Q: The target is a RidA family protein from an Actinomycetes bacterium, with this sequence: MGKRGLGKVVHAGREMVWGKGAVAGGFVFLSGAEARADDTDDPVEGVAAQSELALERIKARLEEAGARLDDVVKFVWYLTDRALEQEFYAARDGWLARHAPKLLAERSYASTLLIVGLAKPEMLVEIDCIAWLGVDSRG

The starting design is a 69-residue minibinder: GKLTYSELSDVYRAIAIANYASEMAEDGEDDDEIASFVKKPENLKYLKKSWKYLSPKQQKIVLKYLAKN

Predicted complex (target, then binder):
Amino acid sequence: MGKRGLGKVVHAGREMVWGKGAVAGGFVFLSGAEARADDTDDPVEGVAAQSELALERIKARLEEAGARLDDVVKFVWYLTDRALEQEFYAARDGWLARHAPKLLAERSYASTLLIVGLAKPEMLVEIDCIAWLGVDSRG
Amino acid sequence: GKLTYSELSDVYRAIAIANYASEMAEDGEDDDEIASFVKKPENLKYLKKSWKYLSPKQQKIVLKYLAKN
Repeated sequence: MGKRGLGKVVHAGREMVWGKGAVAGGFVFLSGAEARADDTDDPVEGVAAQSELALERIKARLEEAGARLDDVVKFVWYLTDRALEQEFYAARDGWLARHAPKLLAERSYASTLLIVGLAKPEMLVEIDCIAWLGVDSRG
Repeated sequence: GKLTYSELSDVYRAIAIANYASEMAEDGEDDDEIASFVKKPENLKYLKKSWKYLSPKQQKIVLKYLAKN
């Protein structure tokens, strides 16, 4: 029942010094999901497309940890500009209604939105995620 | 007319309720449990408020479980 890493983040074929996330004590902690393609580092244009890509990345990394979107207990949403909030909410809630309807219908997660600078100028959104696997997930 | 962001959020909540009812049915959950979920007062509020924005398939699954008991 110790700590377990999910492997390294890869950008444009190069391994970064940080991981995709970690599993410890029944919780999954993901590194912030970036809104750029992992393989090519090509920009994804617009906050709606970036939000959907970041959420797809979160979904995949949760699955690597043995979790599902319905196991999420906390999101932190980072946006670079208040003007993007409304488009972001529509993209986010539309995506969640399709891919995690239970989570959205029940609102079974904590949520924090911040307006902040991000590491690259083309990034408009980044998303942190914490999930709970429960005691029976420790296989 | 144009939906406010609050109204759009309510629409997606209603869509999520209908989609989860469909998912519960596909997963083989008891019809009584699905009906109980659909009939929660808060869920009915969103479903009624946003009814016209649900697809015909979404409306059909909701109506099926509103007719239970």

Where does it sit?

A: Its first helix lies along a mostly helical stretch of the target, from Q86 to R107. Residues numbered above 69 are always the target's here, and the rest are the binder's. All structures and binding effects come from computation rather than measurement. Each variant is compared with the parent, the best design so far.

Q: What does Y12L/A16V do?

A: It is expected to hurt badly. In the parent, Y12 lies over the target's D93 and G94, while A16 nestles among A97, P101, L104 and A105. The variant cannot be placed reliably. Leucine gives up the flat ring and branched valine may crowd a tight spot, but either could be responsible.

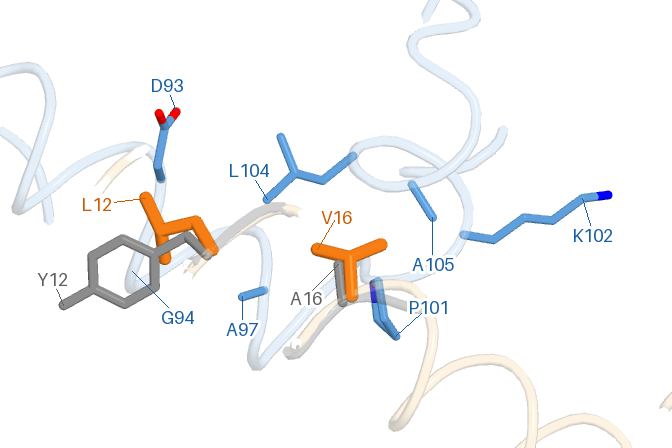
Y12L/A16V overlaid on the parent's pose near D93, G94, A97 and L104, with old side chains gray, new ones orange and target residues blue. The close-ups each come from a single predicted structure, whose polar contacts are dashed; only those that persist from model to model count as bonds in the text.

Q: And N19S/Y20D?

A: This variant underperforms severely in silico, with no dependable pose. The parent's N19 hydrogen-bonds to the backbone of A97 and touches P101, and Y20 rests against P101 and K102. Serine may be too short for that bond, and aspartate offers proline little nonpolar surface.

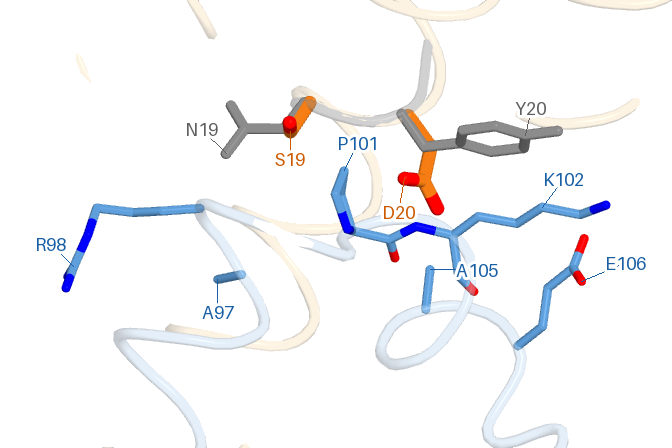
N19S/Y20D overlaid on the parent's pose beside A97, P101 and K102.

Q: How about Y12E/E23R?

A: The pair is expected to hurt greatly, and the docking becomes uncertain. Arginine might relieve the like-charge pairing of E23 with the target's D70, but glutamate at 12 trades a ring for a negative charge beside D93, a plausible source of repulsion.

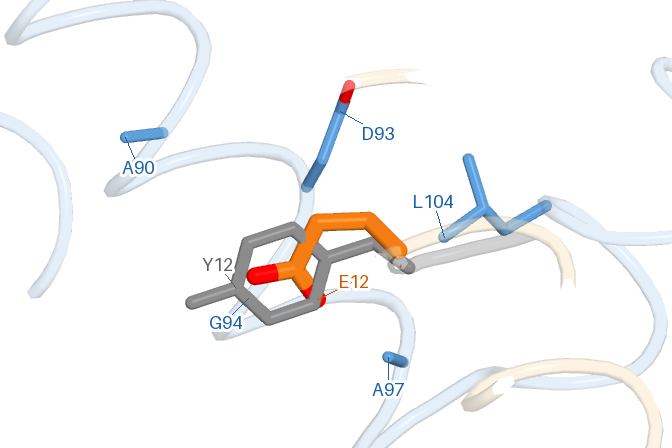
Y12E with the target's D93, G94 and A97.

Q: What happens with R13N/Y20Q?

A: It underperforms by a wide margin in silico. The parent's R13 hydrogen-bonds to the backbone of A105 and leans on R107 despite their shared charge. Asparagine has less reach, and glutamine removes the ring beside P101, though without a credible pose these remain guesses.

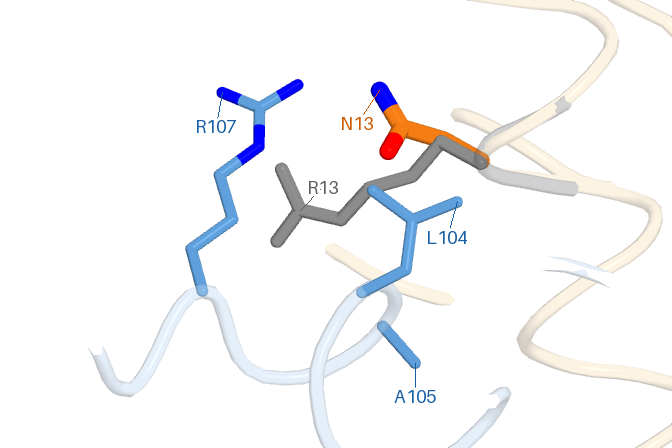
R13N overlaid on the parent's pose near L104, A105 and R107.

Q: And L8G/A16Q?

A: These mutations are expected to hurt a lot, leaving no trustworthy placement. Glycine removes the side chain that meets A90 and tends to loosen helices. Glutamine brings a long polar group into the nonpolar niche around A16.

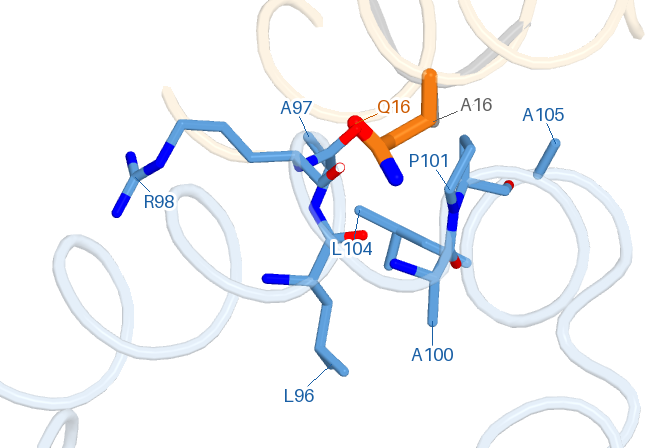
A16Q overlaid on the parent's pose among A97, P101, L104 and A105.

Q: What about R13K/A16Q?

A: In silico it underperforms heavily, again without a settled pose. Lysine keeps the charge of R13 but has fewer hydrogen-bond donors. Every replacement for A16 so far is larger, so crowding is a reasonable inference, although each comes with a second mutation.

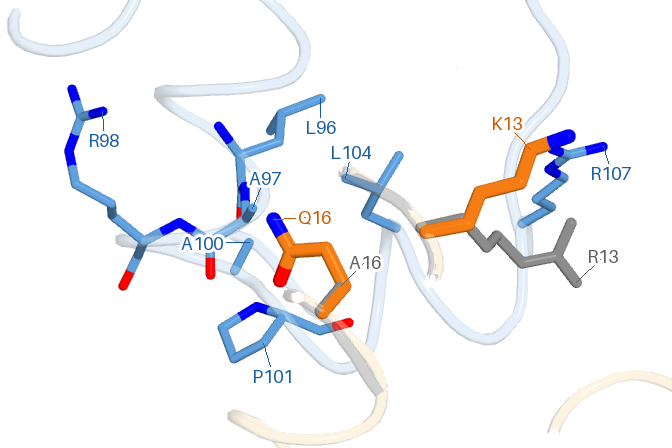
R13K/A16Q overlaid on the parent's pose near A97, P101, L104 and R107.

Q: How does L8Y/Y20S fare?

A: It is expected to hurt substantially, and its position on the target is unresolved. Tyrosine may be too bulky where L8 meets A90, while serine would leave P101 and K102 largely uncovered.

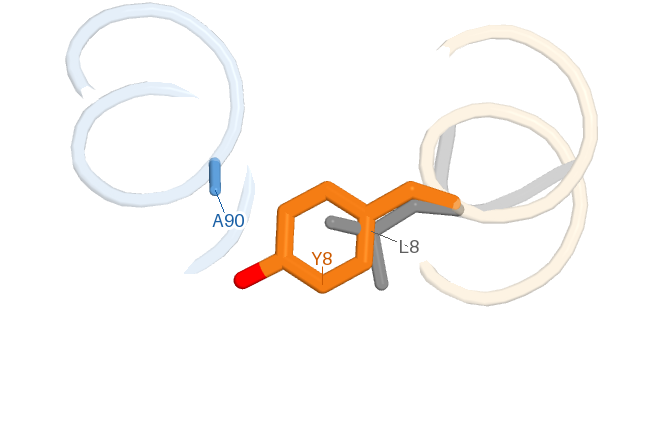
L8Y overlaid on the parent's pose next to A90.

Q: And Y12F/I17V?

A: It performs about the same in silico, so the parent stays. F12 retains the contacts with D93 and G94 and adds A90, suggesting that the hydroxyl is dispensable. V17, like isoleucine, only grazes A105. Elsewhere, Y5 gains a hydrogen bond to R92.

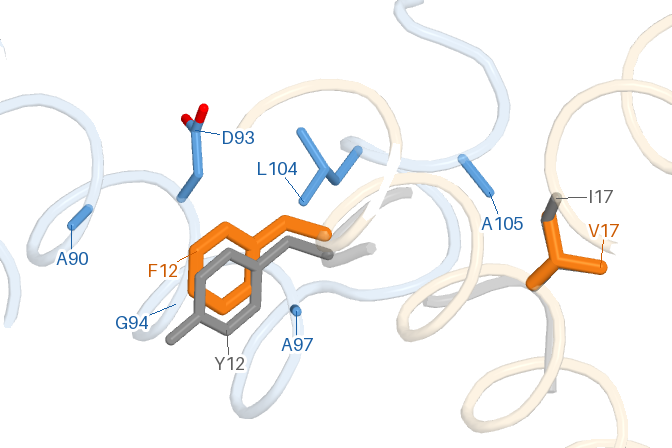
Y12F/I17V with A90, D93, G94 and A105.

Q: What does Y12F/N19W give?

A: This one is expected to hurt. F12 covers D93, G94 and A97, but W19 keeps only the P101 contact, losing the bond to the A97 backbone. R13 also loses its bond to A105, and Y20 leaves P101, although Y5 and S9 gain contacts. Since Y12F is tolerated alongside I17V, tryptophan is the likelier cause.

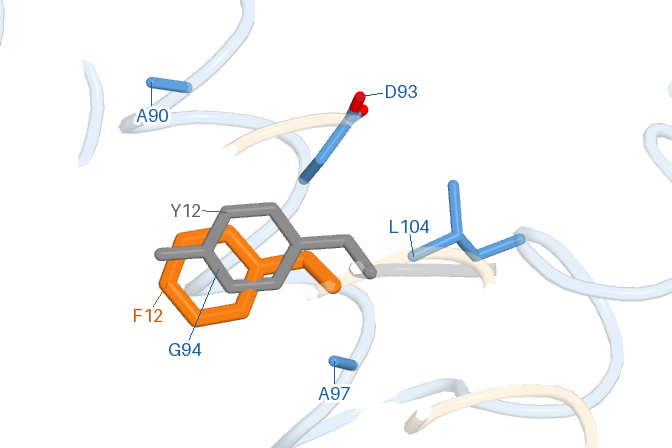
Y12F with D93, G94 and A97.

Q: And R13K/Y20K?

A: It underperforms sharply in silico and yields no convincing complex. Lysine at 13 may not reproduce arginine's bond to A105, and lysine at 20 replaces a ring with a positive charge near the target's K102.

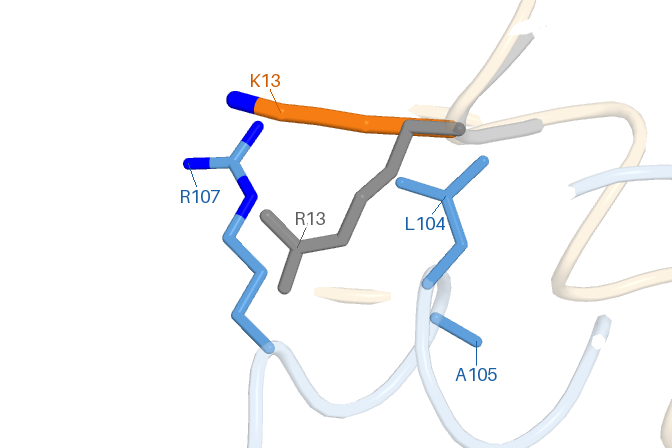
R13K overlaid on the parent's pose beside A105 and R107.

Q: What about F37I/K40N?

A: It is expected to help greatly and becomes the new parent. In the second helix, F37 only brushes A105 and E106, whereas I37 settles against E106. In the following loop, K40 has no lasting contact, while N40 lightly touches R107. Better fit and less positive charge near R107 may both contribute.

The first helix also rearranges its contacts. Y5 adds E87 and A90, S9 hydrogen-bonds to D93, and A16 loses A105. R13 leaves A105 and R107 and forms a salt bridge with D93.

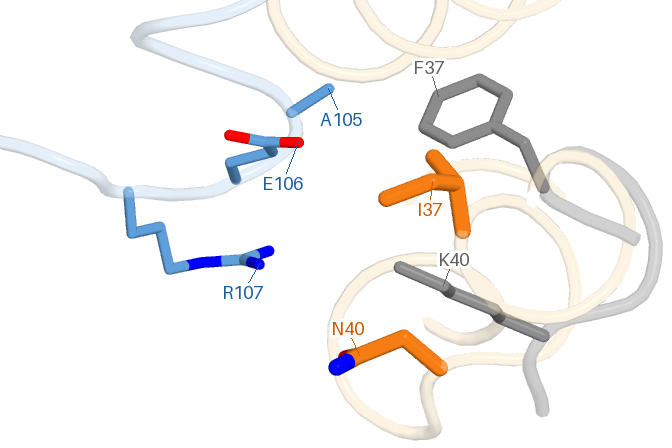
F37I/K40N with A105, E106 and R107.

Q: How does R13Q/N43L do on that parent?

A: It underperforms markedly in silico. R13 pairs with D93, despite the nearby positive R92, whereas Q13 gives up that bridge to touch L104 and hydrogen-bond to R107. N43, in the third helix, hydrogen-bonds to R107 and the A105 backbone; leucine can do neither and merely skims them. I37 also loses E106. The lost polar links probably outweigh the new one.

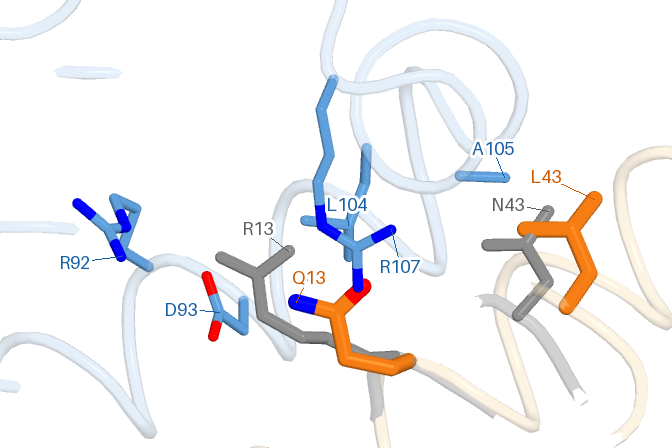
R13Q/N43L with R92, D93, L104, A105 and R107.

Q: And Y5R/S9I?

A: Together they are expected to hurt considerably. Y5 spans Q86, E87 and A90; arginine keeps the first two and forms a salt bridge with E87, but loses A90. I9 contacts Y89 and A90 in place of serine's hydrogen bond to D93. The new contacts apparently do not make up for the old.

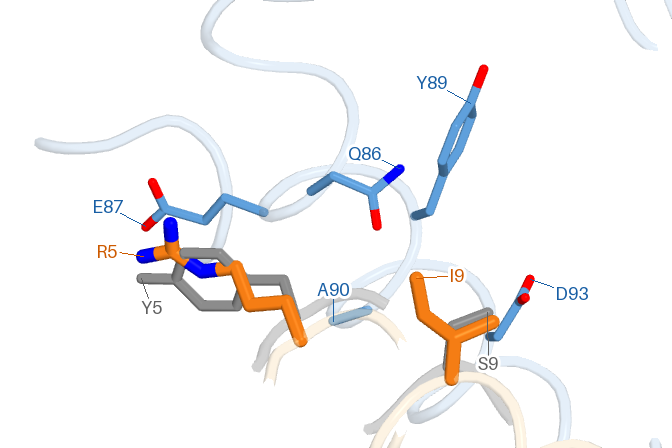
Y5R/S9I with Q86, E87, Y89, A90 and D93.

Q: What does I17V/N40Q do?

A: It outperforms the parent in silico and is carried forward. Glutamine, one carbon longer than asparagine, turns a faint contact with R107 into a hydrogen bond. V17 eases away from A105, which I37 now contacts, and Y20 loses a hydrogen bond to E106. The added reach at 40 is a plausible explanation, but it is not isolated from I17V.

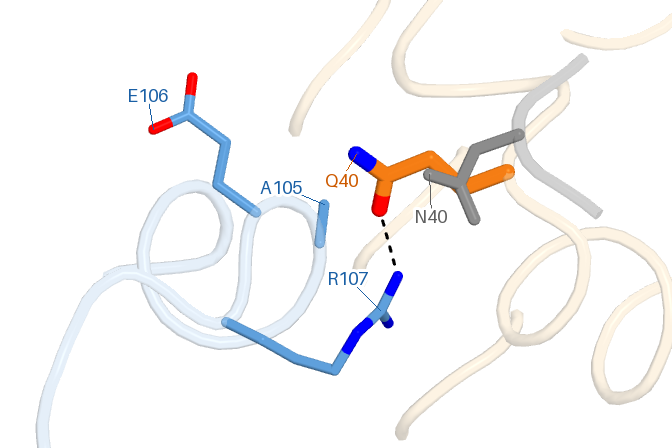
N40Q with A105, E106 and R107.

Q: How about S6H/E23L?

A: That combination is expected to hurt. H6, like serine, hardly reaches Q86. E23 rests against P101, while L23 makes only a glancing contact, so the more hydrophobic side chain seems to fit less well.

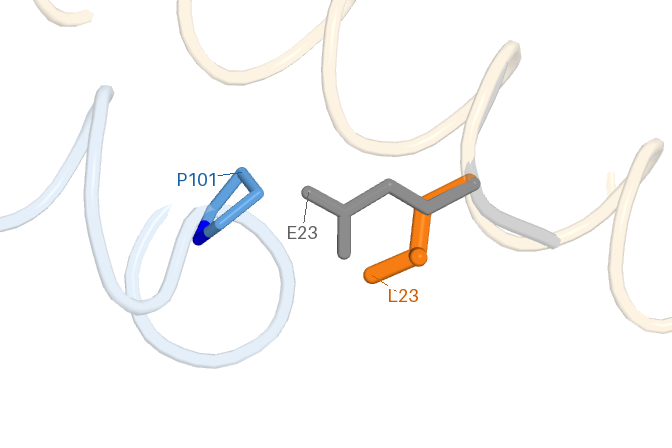
E23L beside the target's P101.

Q: And Y5R/E23L?

A: It underperforms in silico. R5 again gains the E87 salt bridge and loses A90, and L23 again draws back from P101. Both mutations appear only in variants that fall behind, but neither is tested alone.

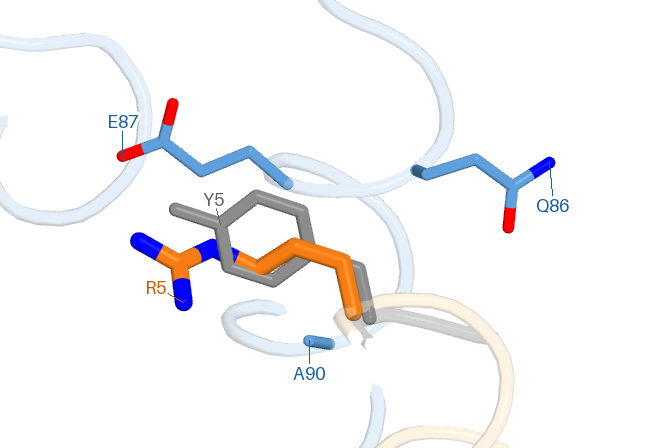
Y5R with Q86, E87 and A90.

Q: Which design is best overall?

A: The one carrying I17V/F37I/K40Q relative to the start. It far outperforms the starting design in silico, with a confidently predicted interface.

Its sequence is: GKLTYSELSDVYRAIAVANYASEMAEDGEDDDEIASIVKQPENLKYLKKSWKYLSPKQQKIVLKYLAKN

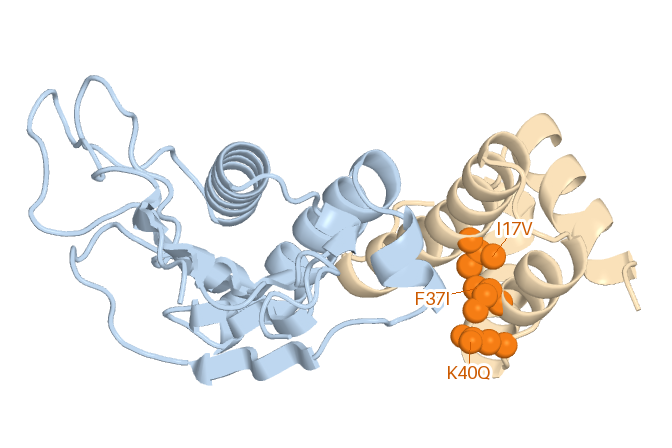
The whole final complex, with the target pale blue, the binder pale orange and side chains that differ from the start as orange spheres.

Q: So what does this target want from a binder?

A: The predictions favor a helix that covers the target's small residues closely: Y5 and L8 against A90, an aromatic ring at 12 over D93 and G94, a small alanine at 16 beside A97, P101 and L104, and Y20 across P101, K102, A105 and E106. E23 and M24 extend that cover at P101 and K102.

They also favor well-placed polar partners: S9 and R13 for D93, N19 for the A97 backbone, and neutral amides at 40 and 43 for R107, with N43 also bonding to the A105 backbone. Nearby, isoleucine at 37 suits A105 and E106.

The predictions argue against enlarging 16, removing the rings at 5, 12 or 20, putting leucine at 23, and trading hydrogen-bonding side chains for hydrophobic ones. Because the mutations come in pairs, each single-position preference remains an inference.